# Mutating a minibinder against a ChsH2 OB-fold domain protein

The target was a bacterial ChsH2 C-terminal OB-fold domain-containing protein.

Target sequence: MSGVQLFKREVETVSEFPMVVKNLKDHFHLHTYGRLTAFFKGLTKGKLLGTRCTNSVCEENRIWLPPRVYCPDCFTTMEWVEAPRVGKIYTHSTILYPGNGFKLSTPCPLISVQIDGVCTKLMSYLKEDKPEIGLPIKAIFNTQEPTYTILDLAWVPVQSSVADDKPHRRNLLS

Starting minibinder sequence: GRRLERALREAAEQRLQFARLAGGDFKAVEHHARVPDDDTDEPVDYKLLMFGRFSPDGESLSVVVRDVDDIDAELYRFSV

Modelled complex:
């Protein structure tokens, strides 16, 4: 087996944000991403959804990913837009020693992804192969057994035989 | 340099935020980045062991790094 495996994680609803994932020990920044239900639903359907400012005089006209409800520059409401599902590795960080509750097997290559037309770098992980700065990669999505978290998204080299919508395999803990 | 410190802050913050969304935590990463040198603008490849931690109140971020080929470590503290 190559690549990184996903451990199942129990999803809990906290207050009025039904897609918020609660980590009982580390909730500090969780609800910022939980307010963006469409983004997480998009992952389960094989789509990488971002947002773009609708203000015609705004200087930034590229896609924000992860999405934002309001433009960080001018605070105008943003429109949903599908981002490209190909990109390249900008930086990578291999987790050698996981902490409590981490659901991916180690070593785990976390990556920041540079996507054409997107003004932000997207954090994710490389499912297969060794990471390399500049490596062309394509998104794959967990559509079969979705977790409704960022772990429904992963990346593989563009030449990989893994299908775009092939589900992530569950880890076997040893 | 100033560019490396900014790159380390961004990398640590992004990794910690990702781990929280993935339902967990981590202790250390082997981090790889290409960062322009402050003086020459030439790209420099870094291979670092990196440990990042937000303070309990979330107002600061501590990042400890060392070169994977060196035993000395540096501590950076950033306001968030």
């Amino acid at each position: 087996m190559s690549g990184v495996q996903l451990f199942k994680r129990e999803v809990e609803t906290v207050s009025e944000f039904p897609m918020v994932v609660k980590n009982l020990k580390d909730h500090f920044h969780l609800h910022t991403y939980g307010r963006l239900t469409a983004f997480f639903k998009g992952l389960t359907k094989g789509k990488l959804l971002g947002t773009r400012c609708t203000n015609s005089v705004c200087e930034e006209n590229r896609i924000w990913l992860p999405p934002r409800v309001y433009c960080p520059d001018c605070f105008t409401t943003m429109e949903w837009v599908e981002a490209p599902r190909v990109g390249k590795i900008y930086t990578h960080s291999t987790i050698l020693y996981p902490g409590n509750g981490f659901k991916l097997s180690t070593p785990c290559p976390l990556i920041s992804v540079q996507i054409d037309g997107v003004c932000t770098k997207l954090m994710s992980y490389l499912k297969e192969d060794k990471p390399e700065i500049g490596l062309p990669i394509k998104a794959i999505f967990n559509t079969q057994e979705p977790t409704y978290t960022i772990l429904d998204l992963a990346w593989v080299p563009v030449q990989s035989s893994v299908a775009d919508d092939k589900p992530h395999r569950r880890n076997l803990l040893s | 340099g100033r560019r490396l410190e900014r790159a380390l802050r961004e990398a640590a913050e992004q990794r910690l935020q990702f781990a929280r969304l993935a339902g967990g935590d981590f202790k250390a990463v082997e981090h790889h980045a290409r960062v322009p040198d402050d003086d020459t603008d030439e790209p420099v490849d870094y291979k670092l062991l990196m440990f990042g931690r937000f303070s309990p109140d979330g107002e600061s971020l501590s990042v400890v790094v060392r070169d994977v080929d060196d035993i000395d470590a540096e501590l950076y503290r950033f306001s968030v």

Every structure and binding outcome below comes from computation, and nothing was measured.

1. Variant Q14W showed a predicted loss in affinity against the starting design, which served as the first template. Q14, in the binder's first helix, had rested against target M123. With tryptophan there, the complex could not be modelled reliably, perhaps because the large ring did not suit the space.

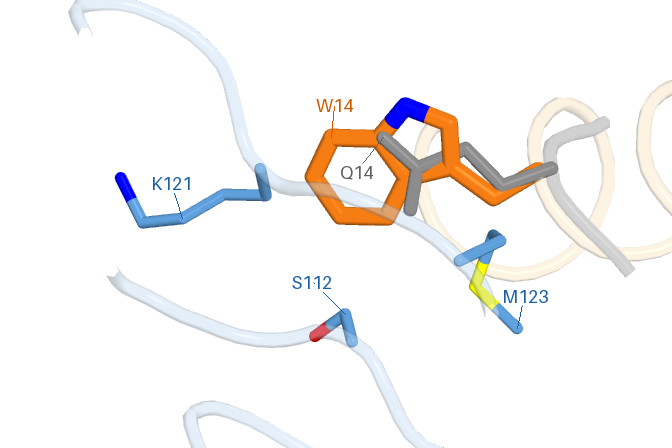
Q14W overlaid on the template's pose near target S112, K121 and M123, with the old side chain in gray, the new one in orange and target residues in blue. Throughout, dashed lines are the polar contacts of just the one model drawn; only those that persist from model to model count as bonds in the text.

2. In the modelling, H31N appeared to compromise binding severely. H31, in the binder's first strand, had hydrogen-bonded to target S93 and to the backbone of target H92. The variant found no dependable pose. Asparagine is also polar, but it may have been too short to reach the same partners.

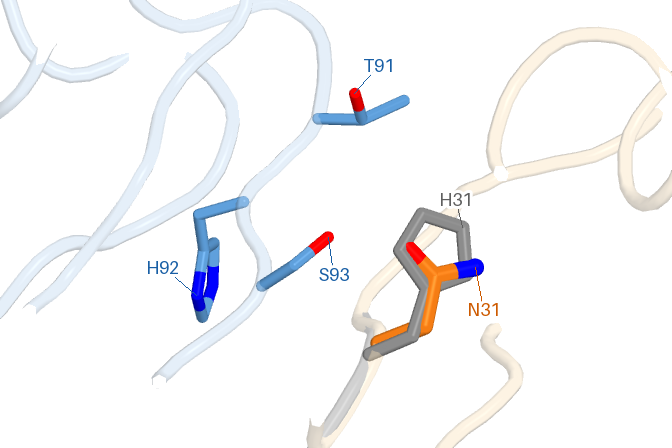
H31N overlaid on the template's pose near target T91, H92 and S93.

3. Against the template, Q14V+H31Q was predicted to make a much poorer binder. It replaced both the glutamine touching target M123 and the histidine bonded to target H92 and S93, and no convincing pose emerged. Valine is short and nonpolar, and glutamine lacks histidine's rigid ring, but their effects could not be separated.

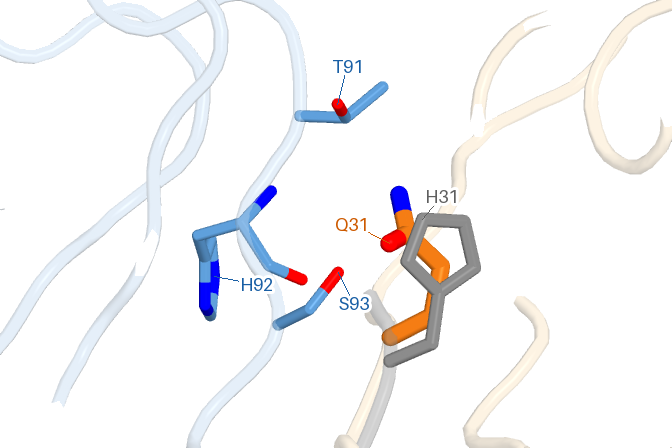
H31Q overlaid on the template's pose near target T91, H92 and S93.

4. In silico, the affinity of R15A declined relative to the template. From the first helix, R15 had hydrogen-bonded to target T91 and S93 and lain against target S93, L110 and M123. The variant's placement was uncertain. Alanine's methyl group could presumably supply neither the reach nor the polar tip.

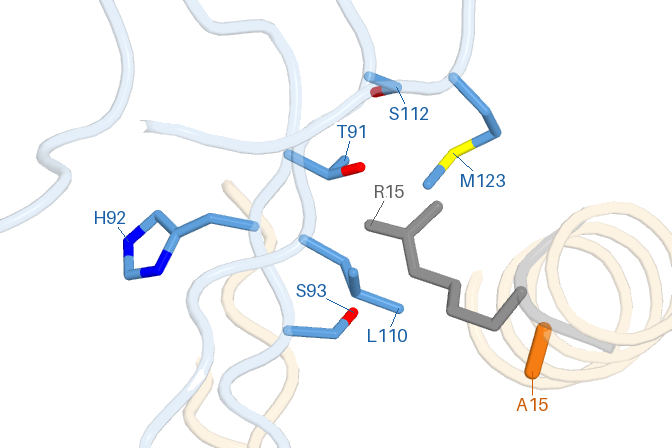
R15A overlaid on the template's pose near target T91, S93, L110 and M123.

5. Bearing K27L, the binder was predicted to hold the target with about the same strength. This strand position kept its backbone hydrogen bond to target Y97, and leucine added packing against that residue. However, the pose shifted and binder D25 lost its backbone bond to target N100, possibly offsetting the gain. The template stayed unchanged.

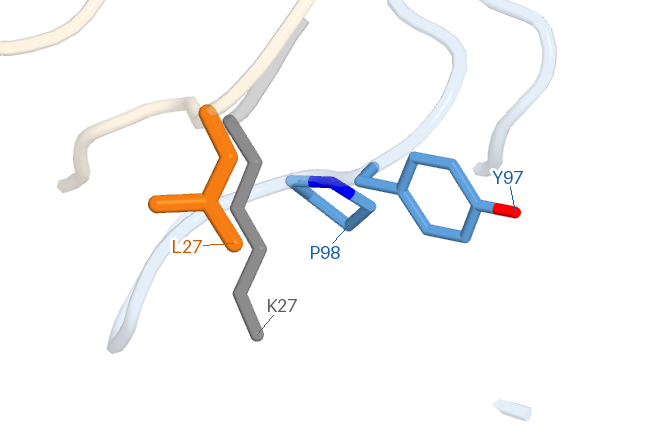
K27L near target Y97 and P98, with the old binder overlaid on the new pose.

6. Predicted binding by D25H+R34W trailed far behind that of the template. At one end of the binder's strand, D25 had paired its backbone with target G99 and N100, while at the other, R34 had touched target I133. The variant could not be placed with confidence. Both mutations traded a charged group for a ring, and either could have been responsible.

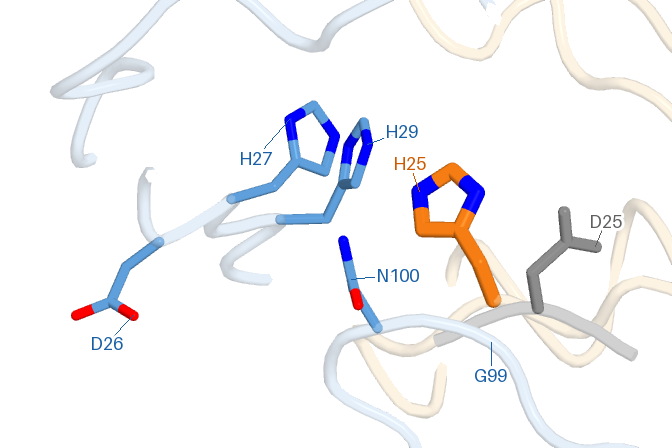
D25H near target H27, H29, G99 and N100.

7. Variant K27G gave a predicted gain in affinity and became the template. The backbone bond to target Y97 survived, and the binder shifted. Its Q17 and L21 now reached target P66, and L21 formed a backbone bond with target I150. Binder R15 and V29 gave up packing on target S93 and T94, respectively. Since leucine had brought no benefit here, glycine's small size or flexibility may have let the helix settle more favorably.

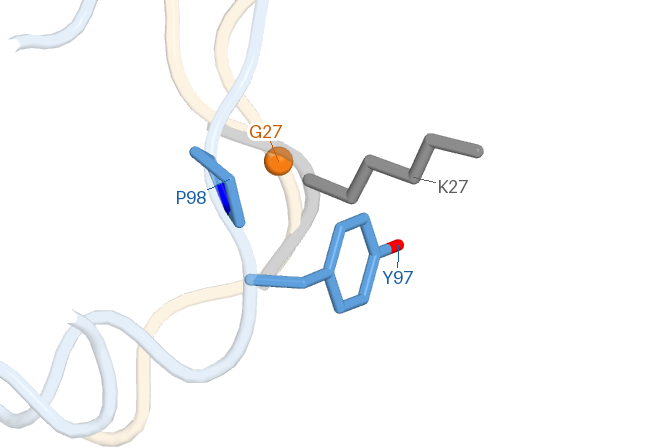
K27G near target Y97 and P98.

8. According to the models, Q14K appeared to weaken binding. In the new template, Q14 hydrogen-bonded to target T91 as well as touching M123, and lysine kept only the latter contact. The pose moved, restoring binder V29's packing on target T94 but undoing the recent gains at target P66 and I150. Lysine cannot accept a hydrogen bond as glutamine can, and its charge may have been unwelcome near target K121.

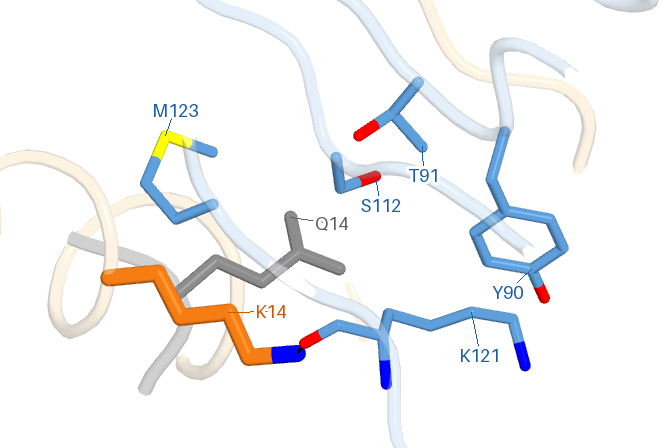
Q14K near target Y90, T91, S112, K121 and M123.

9. Compared with the template, A19L was predicted to leave a far poorer binder. A19, in the first helix, had made no lasting contact with the target, and the variant had no reliable pose. The contacts therefore offered no explanation, although a larger side chain might have disturbed the binder's own packing.

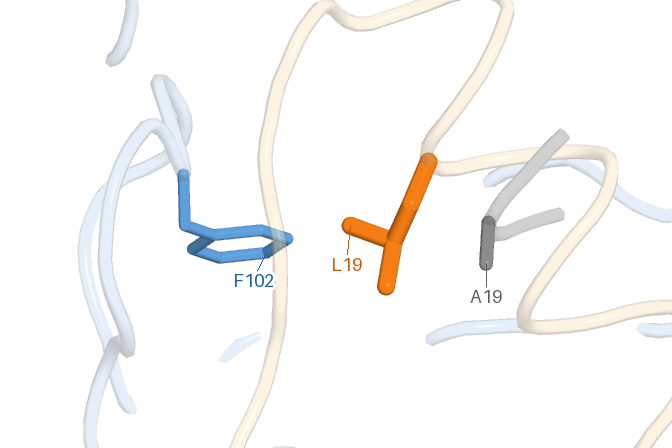
A19L overlaid on the template's pose near target F102.

10. The computed affinity of Q14M+D25L fell well below the template's. Binder Q14 had hydrogen-bonded to target T91 and touched M123, while binder D25 had paired with the backbone of target G99 and N100. No trustworthy pose remained. Both sites may prefer polar side chains, but the double mutation could not show which mattered.

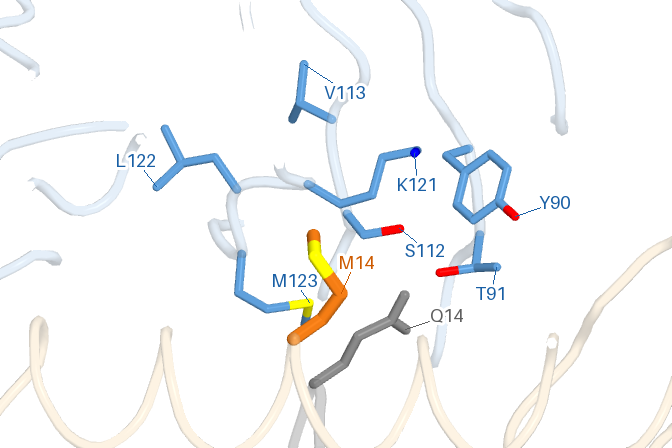
Q14M overlaid on the template's pose near target T91, S112, K121 and M123.

11. With G24F, the binder was predicted to bind much more strongly, and this variant became the template. G24, in the loop between helix and strand, had only grazed target N100, G101 and F102. Phenylalanine packed against target G101, F102, K103 and L151, probably covering nonpolar surface that glycine had left open. The backbone bond to target Y97 passed from binder G27 to A28, and binder F26 lost contact with target I95.

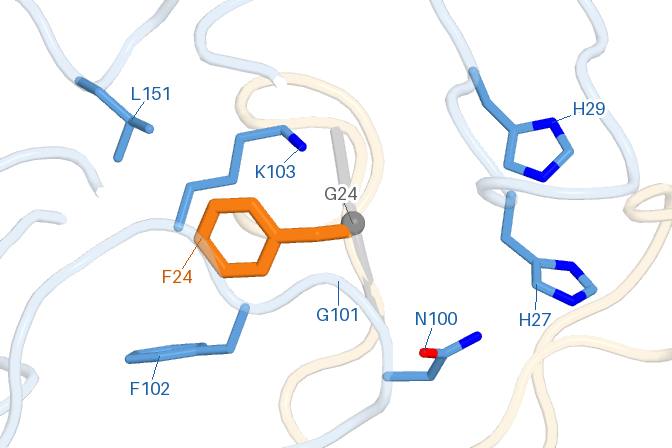
G24F near target G101, F102, K103 and L151.

12. Modelled binding by R34V lagged far behind that of the template. At this strand position, valine still touched target I133, as arginine had, so the contacts did not account for the loss. Arginine's length or charge may have mattered in some other way.

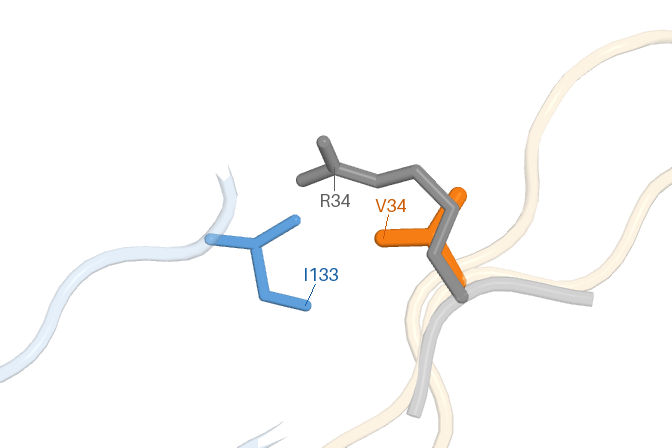
R34V beside target I133.

13. Variant R20D+H32Y showed a predicted loss in affinity. Binder R20, in the helix, had only brushed target H31 and Y33, and aspartate made no persistent contact. In the binder's strand, Y32 kept the histidine's backbone bond and packing with target H92. The pose shifted, but neither the charge reversal nor the larger ring could be singled out as the cause.

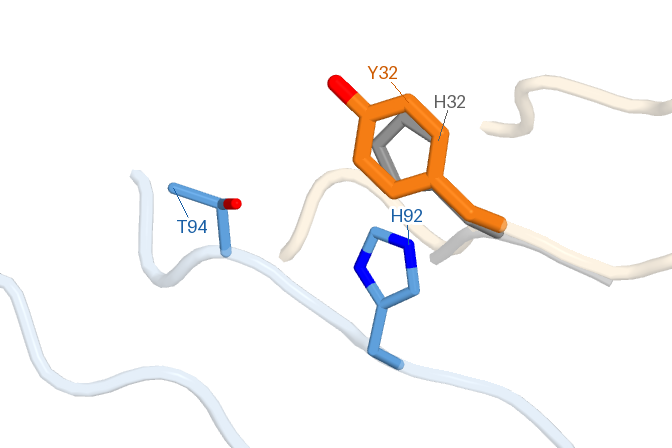
H32Y near target H92 and T94.

14. In the predictions, Q14F appeared to compromise binding heavily. Phenylalanine kept the contact with target M123 and spread onto target Y90, S112 and K121, but it lost glutamine's hydrogen bond to target T91. Together with the tryptophan result, this suggested that extra aromatic surface was a poor substitute for a slender polar side chain here.

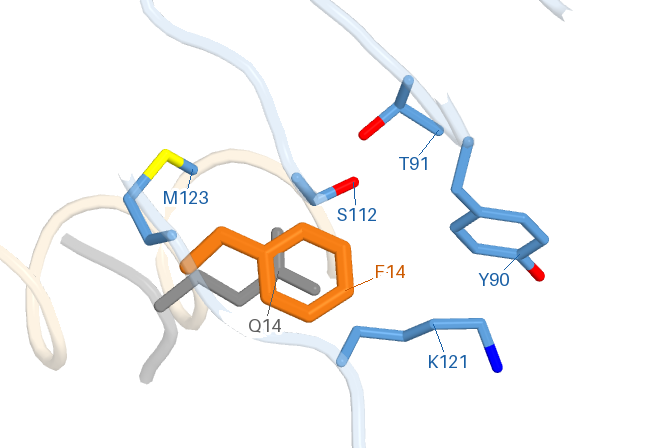
Q14F near target Y90, T91, S112, K121 and M123.

15. Against the template, L21Y was predicted to give a poorer binder. Like leucine, tyrosine at this helix position packed on target F40, P66 and I150 and kept the backbone bond to I150. However, the hydrogen bond from the binder's backbone to target Y33 disappeared. The longer, hydroxyl-tipped ring probably fitted this nonpolar patch less well.

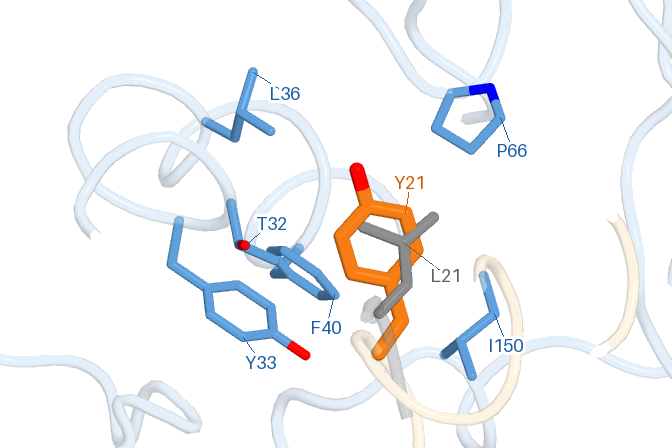
L21Y near target Y33, F40, P66 and I150.

16. In silico, the affinity of Q17A+E59S dropped sharply relative to the template. Q17, in the binder's helix, had packed on target P66 and M123 and hydrogen-bonded to the backbone of target K121 and M123. Alanine kept none of these contacts, and the pose shifted. Binder loop position 59 had no stable target contact before or after, making Q17A the likelier cause, though it was not tried alone.

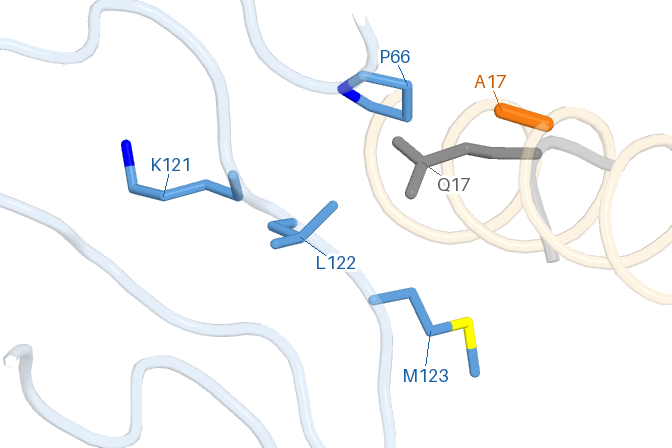
Q17A near target P66, K121 and M123.

17. Bearing Q14E+R15Y, the binder was expected to bind more strongly, and it became the template. E14 stayed against target M123 and hydrogen-bonded to target S112 in place of T91. Binder R15 had by now lost steady contact, whereas Y15 hydrogen-bonded to target S93 and packed on L110 and M123. Binder D25 and G27 regained backbone bonds to target N100 and Y97, respectively, while binder F24 left target K103 and binder H31 lost its bond to target S93. Glutamate preserves glutamine's shape, and tyrosine suits a mixed polar and nonpolar surface, so either or both may have helped.

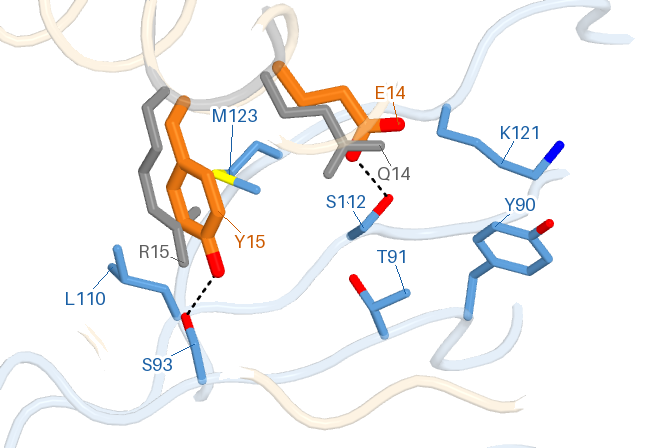
Q14E+R15Y near target T91, S93, L110, S112 and M123.

18. Predicted binding by G23I fell far short of the template's. G23, in the binder's loop, had lightly touched target F28, L30 and G101, whereas isoleucine packed on target V20 and T149. Binder F24 gained contact with target I95, but binder G27 lost its backbone bond to target Y97. The turn may have needed a backbone shape that is easy for glycine and strained for a branched residue.

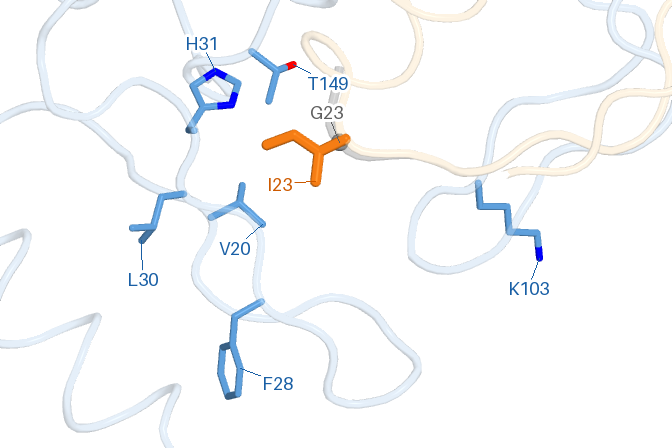
G23I near target V20, F28, L30 and T149.

The best design overall was variant 17, which carried Q14E+R15Y+G24F+K27G. It was predicted to bind far better than the starting design, with a confidently modelled interface.

Final sequence: GRRLERALREAAEEYLQFARLAGFDFGAVEHHARVPDDDTDEPVDYKLLMFGRFSPDGESLSVVVRDVDDIDAELYRFSV

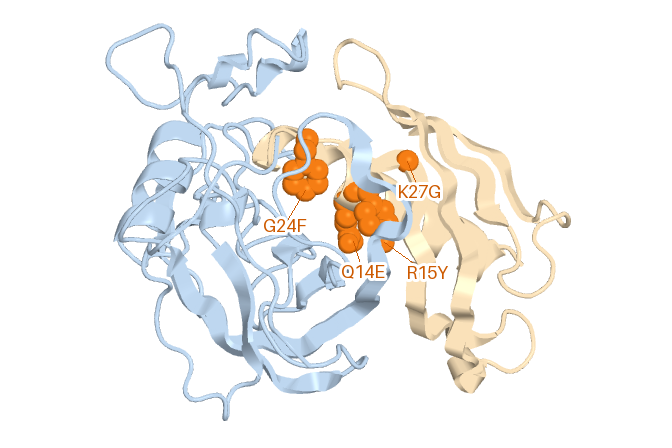
The final complex, with the target in pale blue, the binder in pale orange and the side chains that differ from the start as orange spheres.

For this target, the predictions favored a strand and a helix working together. The binder's strand paired its backbone with the target's H92 to N100 stretch through D25, G27, A28, E30 and H32. Glycine did better than lysine or leucine at position 27. H31 and R34 were best retained, as was D25, although it was only changed alongside other mutations.

On the binder's helix, F18, L21 and A22 supplied nonpolar contacts across target F40, P66, L110, M123, I150 and L151, with leucine preferred to tyrosine at 21. The models favored a slender hydrogen-bond acceptor at 14 and a side chain with reach and a polar tip at 15, with glutamate and tyrosine the best pair tried. Glutamine at 17, beside target P66, also seemed worth keeping. The largest predicted gain from one mutation came from an aromatic ring at loop position 24, against target F102 and L151.

The predictions argued against aromatic or positively charged residues at binder position 14, trimming 15 to alanine, and added bulk at 19 or 23. New contacts did not guarantee a gain, particularly when an existing hydrogen bond was lost along the way.